The target was a Gp6 domain containing protein from an uncultured Caudovirales phage.

Target sequence: MPAIITATQLRSVLGVSSSLYNDAYLDQIIDSAENVILPLLTQNQVSVDFYKLDSNVAYFYTARPHNFVIGQSVVVAGLPAPFSATHTVVTVSDYYFTASLTNADVTVRPIIPNGTATLSGYSAAQLYAATPAIESAMYAVSIEIFQSRTAAGGQIEGVDFTGTPYRMGRSLMNRVSSLLQPYLDVETIVQ

Starting binder sequence: SEYANRVVTEEELDRMLERFDEMIDRAMDLYRNGTPEEYEEAAREANEYKMEYKAARELLRRQ

Here is the predicted structure of the unmutated complex.
């Protein structure tokens, strides 16, 4: 089920009629674009690179902006006990969130390799709903898939209907990479 | 350019981590007792310093 863009939205961008290209046809294209884009992204998870505890408030610093909201449940892994657990988000900022955690104070420390914080109760696609950069990438990939299926001289190898999944070419990946960059699930980039 | 030829030691990383910890404490104090704008600025400054710490740690690792 498409979660980022809809068949109605894609049809509007393509300027095509529903009588020629029904929702099922466009949904298949959108699903193919999601299957290419979402594996490149932090789906419902961000990397945790630092942590601390002060007066029963745990701080989890993230390597990139998270989309967590106060009151959500987030599963933290890869940190020492008792930090690796399910936490309720209390405070948010672009690069950290906090939770209540009863423990002796811990001054700020890095965690190497990075830990993870995973949003409970949401699919990765739902995390990116209403995210303009991801929507733009979805349109770019979906349009390319649509055009290659309707073009006489398709350039994309492997676009077929024998059950083989669509695979994005390197040229298209390069064109959308700046849109995806803030959401890529990568560890610290080596210089 | 102020980063050129920088030599980073474990002691410098420890001092940077202590300063980061202080900046975090200040940001949380502003969360409780300050304005939203003061909190956001302090949190942004702390994150910028975190990135400086990570860059310095990478320089030390590569030595």
């Amino acid at each position: 089920m498409p979660a980022i863009i809809t068949a109605t939205q894609l049809r509007s961008v393509l300027g095509v009629s529903s009588s020629l290209y029904n929702d099922a046809y466009l949904d298949q294209i959108i699903d193919s674009a999601e299957n290419v884009i979402l594996p490149l992204l932090t789906q419902n998870q961000v990397s945790v690179d630092f942590y601390k505890l002060d007066s029963n408030v745990a701080y989890f610093y993230t390597a990139r902006p998270h989309n967590f909201v106060i009151g959500q449940s987030v599963v933290v892994a890869g940190l020492p006990a008792p930090f690796s657990a399910t936490h309720t988000v209390v405070t948010v900022s672009d690069y950290y969130f906090t939770a209540s955690l009863t423990n002796a104070d811990v001054t700020v420390r890095p965690i190497i390799p990075n830990g993870t914080a995973t949003l409970s109760g949401y699919s990765a696609a739902q995390l990116y709903a209403a995210t303009p950069a991801i929507e733009s990438a979805m349109y770019a990939v979906s349009i390319e898939i649509f055009q290659s299926r309707t073009a006489a001289g398709g350039q994309i190898e492997g676009v077929d209907f024998t059950g083989t999944p669509y695979r994005m070419g390197r040229s298209l990946m390069n064109r959308v990479s700046s849109l995806l960059q803030p959401y890529l699930d990568v560890e610290t980039i080596v210089q | 350019s102020e980063y050129a030829n920088r030599v980073v030691t474990e002691e410098e990383l420890d001092r940077m981590l202590e300063r980061f910890d202080e900046m975090i404490d200040r940001a949380m104090d502003l969360y409780r007792n300050g304005t939203p704008e003061e909190y956001e600025e302090a949190a942004r400054e702390a994150n910028e310093y975190k990135m400086e710490y990570k860059a310095a740690r990478e320089l030390l690792r590569r030595q």

Every structure and every judgement of binding described here was computed, and none was measured.

The first mutant, I24→K, was compared with the starting design, and the computed outcome was negative for binding. In the binder's first helix, I24 had packed against the target's K52, Y59, Y61 and V108. With lysine there, the complex could not be modelled with confidence. A positive charge would probably be ill suited to these largely nonpolar surroundings, particularly beside another lysine. The isoleucine was retained.

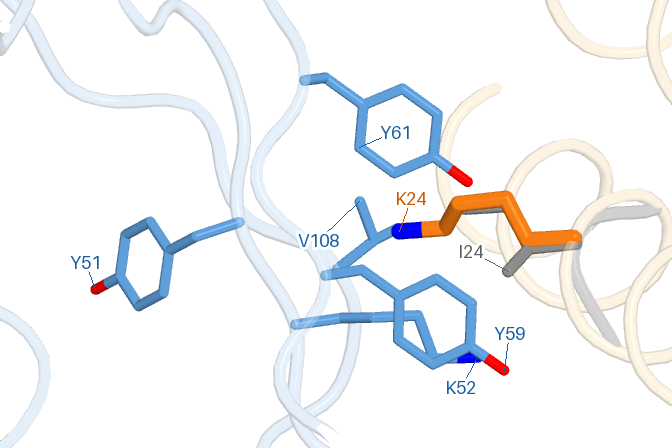
I24→K laid onto the earlier design's pose near target K52, Y59, Y61 and V108, with the old side chain in gray, the new one in orange and target residues in blue. Throughout, dashed lines are the polar contacts of just the one model drawn; the description keeps to bonds found in a majority of the models.

R19→E/D25→S appeared highly beneficial to predicted binding. Both positions lay in the first helix, but residue 19 made no steady contact with the target before or after. D25 had formed a salt bridge with target K52 while sitting close to the like charge of target D54. Serine replaced the salt bridge with a hydrogen bond to K52, and binder D21 gained a hydrogen bond from its own backbone to K52 and another to the backbone of target V108. Relief of charge repulsion was a plausible explanation, although neither change was tested alone. Both were carried forward.

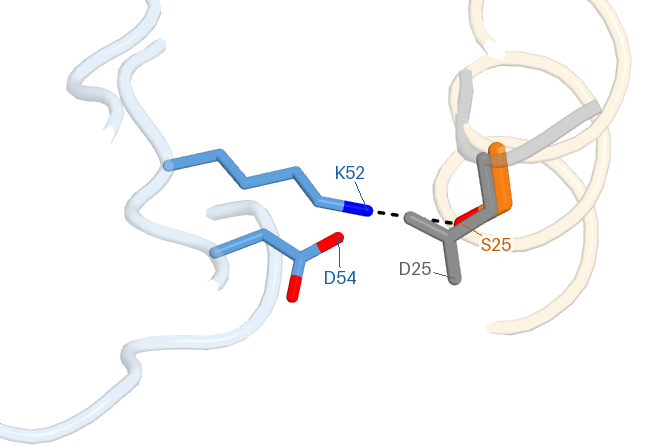
D25→S beside target K52 and D54.

Carrying N47→Q/K50→R, the binder was predicted to bind far worse than the best design so far. In the second helix, N47 had rested on target Y95. K50 had packed against target D49, F50 and Y61, forming a salt bridge with D49 and a hydrogen bond to the backbone of T62. No reliable placement emerged for the mutant. Each change preserved the general chemistry but enlarged the side chain, which suggested a tight fit at one or both sites. Neither was kept.

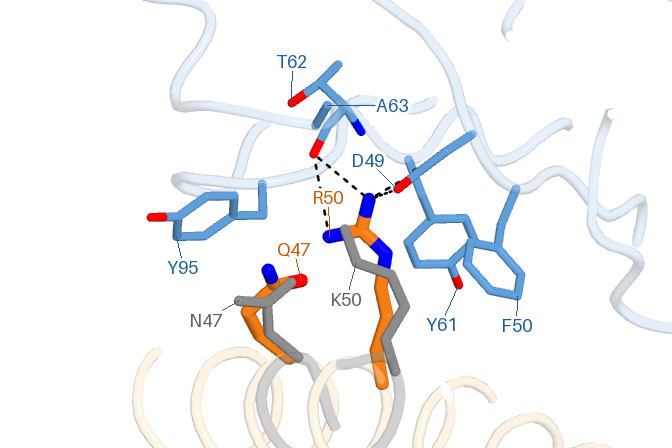
N47→Q/K50→R among target D49, F50, Y61, T62 and Y95.

The predicted effect of Y39→H on binding, judged against the best design so far, was an improvement. Tyrosine and histidine at this position in the second helix each formed a hydrogen bond with target Y96. The smaller ring may have made that bond more comfortably, but the contacts themselves did not explain the gain. H39 was carried forward.

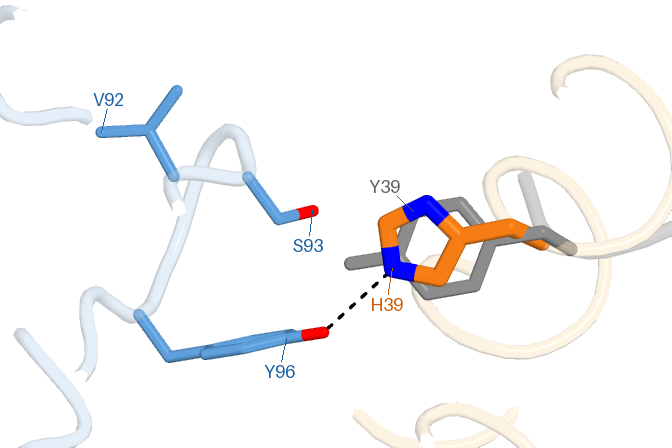
Y39→H near target V92, S93 and Y96.

When E2→K was made in this binder, predicted binding went down. Residue 2 lay in the N-terminal loop and had no steady target contact with either charge. The hydrogen bond between binder D21 and the backbone of target V108 disappeared, though how the change could have caused this was unclear. E2 was retained.

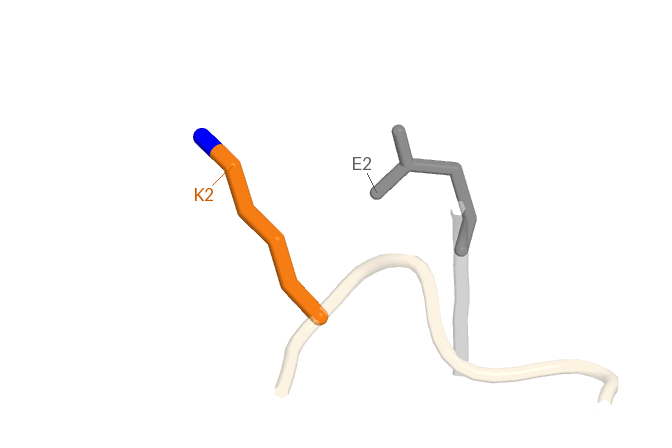
E2→K, with the old binder laid onto the new pose and no target residue close enough to draw.

Against the best design so far, I24→Y/R32→V was predicted to lose on binding by a wide margin. Tyrosine 24 kept its packing with target Y61 and reached Y96, but gave up K52, Y59 and V108. R32, also in the first helix, had only grazed target V57, and valine made no steady contact. Binder L17 lost its packing on target P110, while D21 lost its backbone hydrogen bond to K52 and its contact with T107. The bulky ring may have displaced the helix, although a contribution from R32→V could not be excluded. The mutant was discarded.

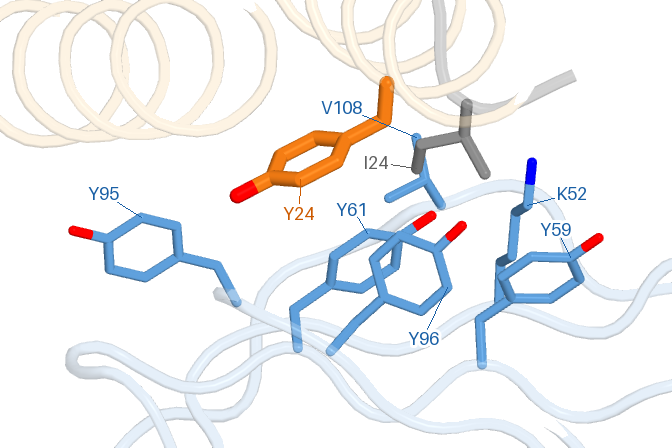
I24→Y among target K52, Y59, Y61, Y96 and V108.

For F20→I, the computed comparison with the best design so far was strongly negative for binding. F20, in the first helix, had packed against target F50, Y61 and V108, and the mutant yielded no trustworthy model of the complex. Since isoleucine is also hydrophobic, this patch seemed to need the size or flat aromatic face of phenylalanine. F20 stayed.

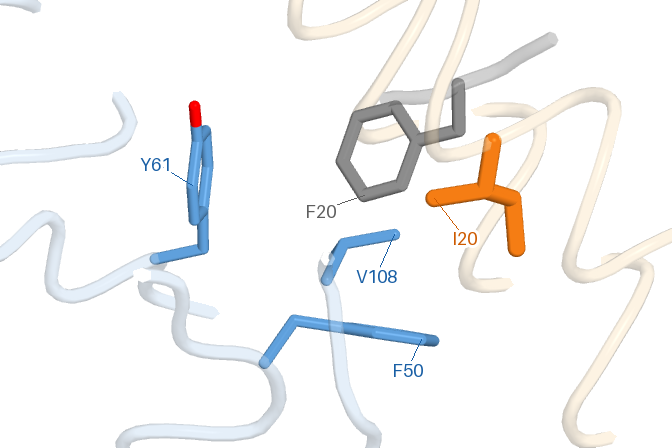
F20→I against target F50, Y61 and V108.

I24→Q/R57→K appeared severely detrimental to predicted binding. Like tyrosine, glutamine 24 touched target Y61 and Y96 but not K52, Y59 or V108. Binder D21 lost its packing on target K52 and T107, along with its backbone hydrogen bond to K52. In the second helix, lysine 57 kept the arginine's contact with target I112 and added P110, and binder M28 gained target Y96. These additions evidently did not compensate. A polar amide in place of isoleucine was the likelier cause, though it was not isolated, and both changes were dropped.

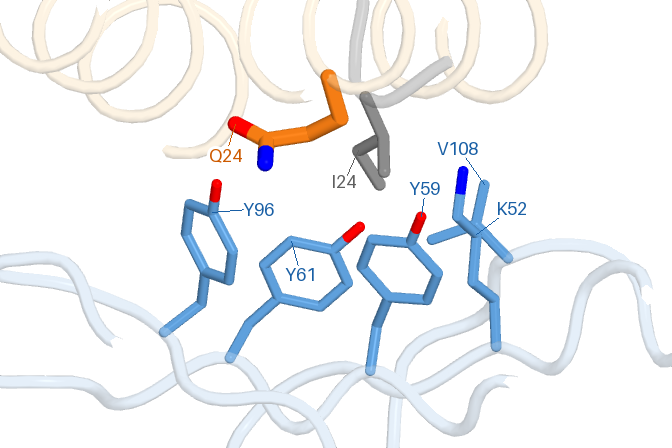
I24→Q among target K52, Y59, Y61, Y96 and V108.

With I24→V/Y31→L, the binder was expected to bind much more weakly than the best design so far. Valine, one carbon smaller than isoleucine, retained only target Y61. Further along the first helix, Y31 had packed on target T91, whereas leucine merely brushed V92 and Y96. Binder D21 again lost its backbone hydrogen bond to target K52. Either smaller side chain could have left the interface underfilled, and neither was adopted.

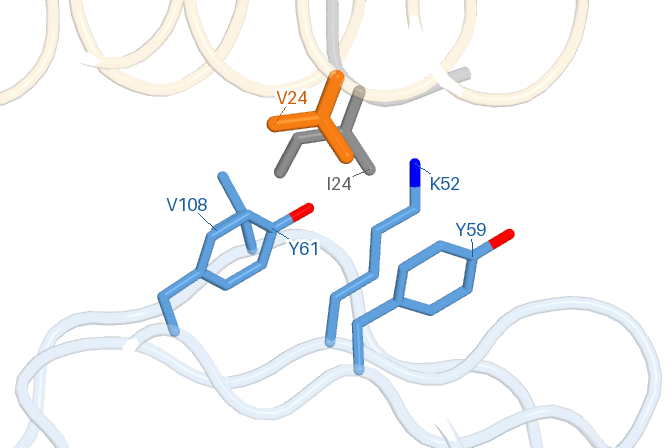
I24→V near target K52, Y59, Y61 and V108.

Relative to the best design so far, the modelled effect of V8→I/L30→A was an improvement in binding. Neither residue 8, in the N-terminal loop, nor residue 30, in the first helix, made steady contact with the target before or after. Binder M28, however, gained packing against target T91. An adjustment within the binder may have seated the helix better, but the gain could not be assigned to either change. Both were carried forward.

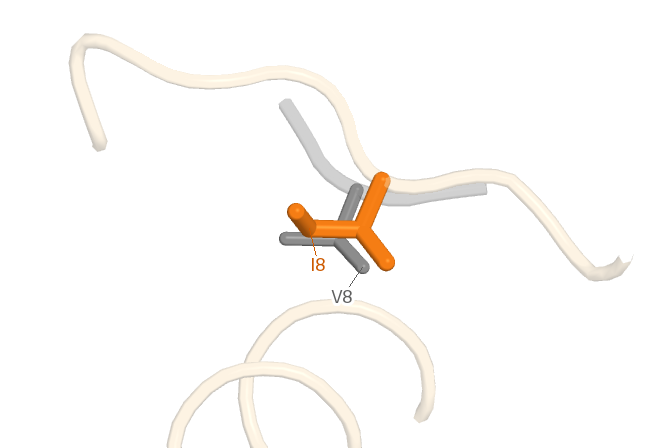
V8→I, with no target residue close enough to draw.

On making A4→E, predicted binding stayed about where it was. Neither alanine nor glutamate at this loop position engaged the target, so the added charge presumably had little to act on. The change was not kept.

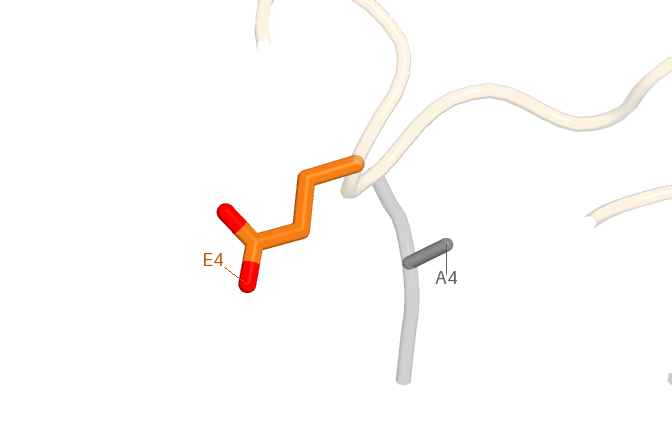
A4→E, with the old binder laid onto the new pose and no target residue within drawing range.

E2→K/V7→I likely tied with the best design so far on computed binding. Both loop positions remained without steady target contacts. The earlier penalty for E2→K did not recur, but the binder now also carried I7, I8 and A30, so the reason was uncertain. Neither change was adopted.

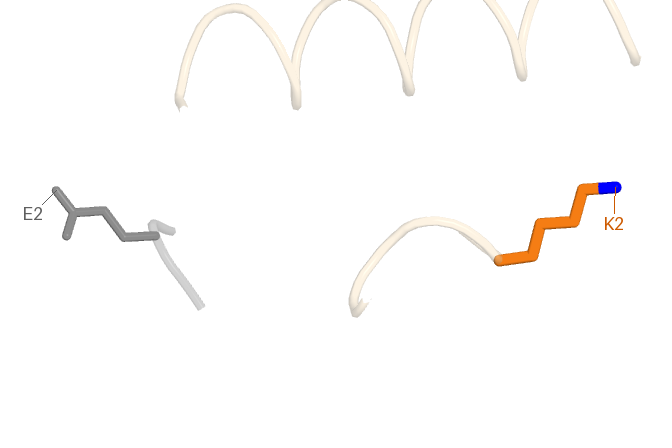
E2→K, shown with the old binder laid onto the new pose and no target residue near enough to include.

Computed against the best design so far, M28→L/E40→A was strongly negative for binding. M28 had spanned target Y59 and T91, while the shorter, branched leucine reached only Y59. In the second helix, alanine removed the hydrogen bond from E40 to target S93, as well as a like charge near target D94. Binder H39 gained packing on target S93, but D21 lost its backbone hydrogen bond to K52 and its packing on K52 and T107. The loss of methionine's reach, of the glutamate's hydrogen bond, or of both probably outweighed any relief of repulsion. M28 and E40 were retained.

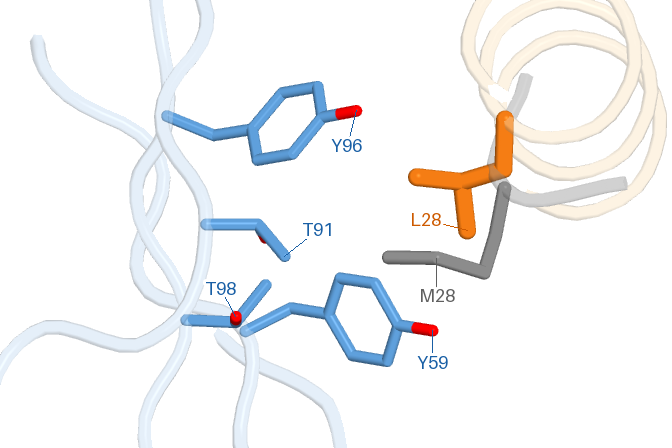
M28→L near target Y59, T91, Y96 and T98.

Y49→F appeared inconsequential for predicted binding. This residue of the binder's second helix had no steady target contact in either form, so the hydroxyl seemed dispensable. The tyrosine was left in place.

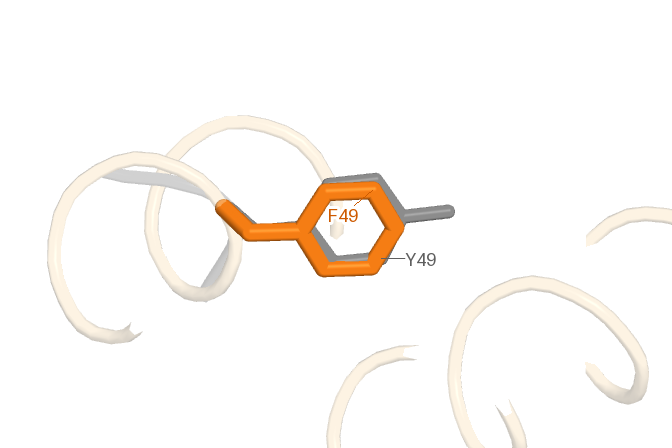
Y49→F, with no target residue close enough to draw.

Carrying N5→G, the binder was predicted to bind much like the best design so far. Glycine can make a loop more flexible, but neither it nor the asparagine held any contact with the target. The change was not taken forward.

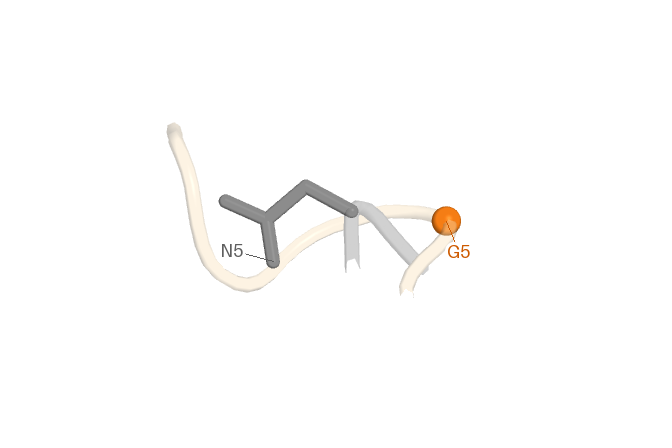
N5→G, with no target residue within drawing range.

The computed effect of A4→E/Y49→F on binding was neutral relative to the best design so far. Both positions again lacked steady target contacts, and the pair behaved as each change had alone. It was not kept.

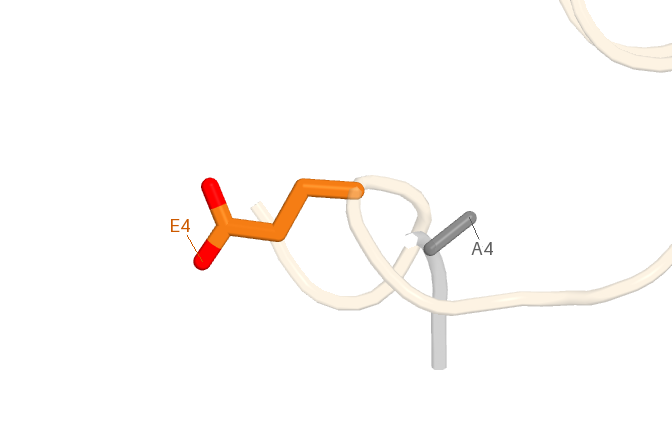
A4→E, with no target residue near enough to include.

When L17→F/Y31→L was introduced, predicted binding fell sharply. In the first helix, L17 had packed against target F50, V108 and P110, and Y31 against T91. The mutant could not be placed on the target with confidence. Phenylalanine may have crowded the leucine's site, but Y31→L had also featured in an earlier unfavorable mutant and was never tested alone, so the cause remained open. Both changes were rejected.

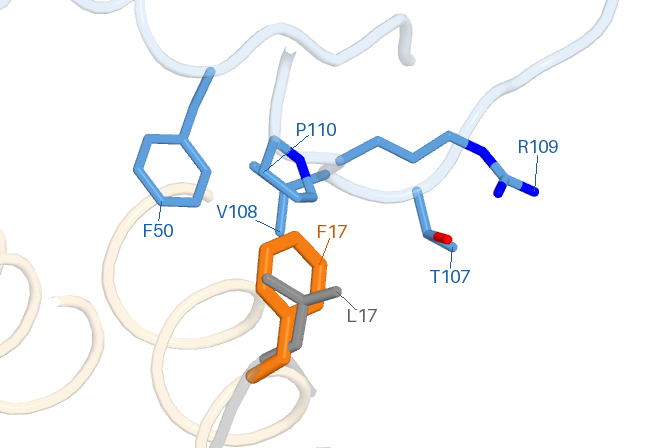
L17→F laid onto the earlier design's pose near target F50, V108 and P110.

The best design overall carried V8→I/R19→E/D25→S/L30→A/Y39→H. It had a confidently modelled interface and was predicted to bind far better than the starting design.

Final binder sequence: SEYANRVITEEELDRMLEEFDEMISRAMDAYRNGTPEEHEEAAREANEYKMEYKAARELLRRQ

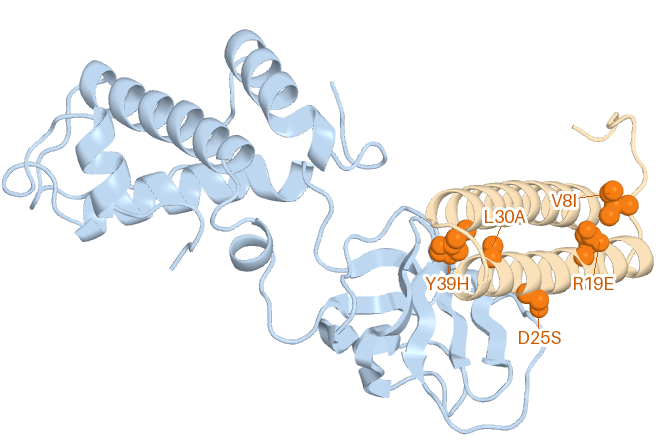
The whole final complex, with the target in pale blue, the binder in pale orange and side chains that differ from the start as orange spheres.

Taken together, the predictions favored a closely fitted hydrophobic face on the binder's first helix, covering target F50, Y59, Y61, T91, V108 and P110. The clearest requirements were an aromatic ring at binder position 20 and isoleucine at 24, where every mutant with a charged, polar, larger or smaller residue fared worse. Leucine at 17, methionine at 28 and tyrosine at 31 were also preferred, although the evidence came only from paired changes. Target K52 was best served by binder D21, with its salt bridge and backbone hydrogen bond, and by a small, neutral hydrogen-bonding residue at 25 that kept negative charge away from target D54.

On the second helix, the favored arrangement had H39 and E40 hydrogen bonding to target Y96 and S93, N47 resting on Y95, and lysines at 50 and 54 pairing with target D49. Binder Y53 and R57 added packing on target F50 and I112, respectively. The predictions argued against enlarging residues 47 and 50 together, and against assuming that a chemically similar side chain would fit a packed site. Changes away from the interface were often neutral, though some shifted predicted binding in either direction.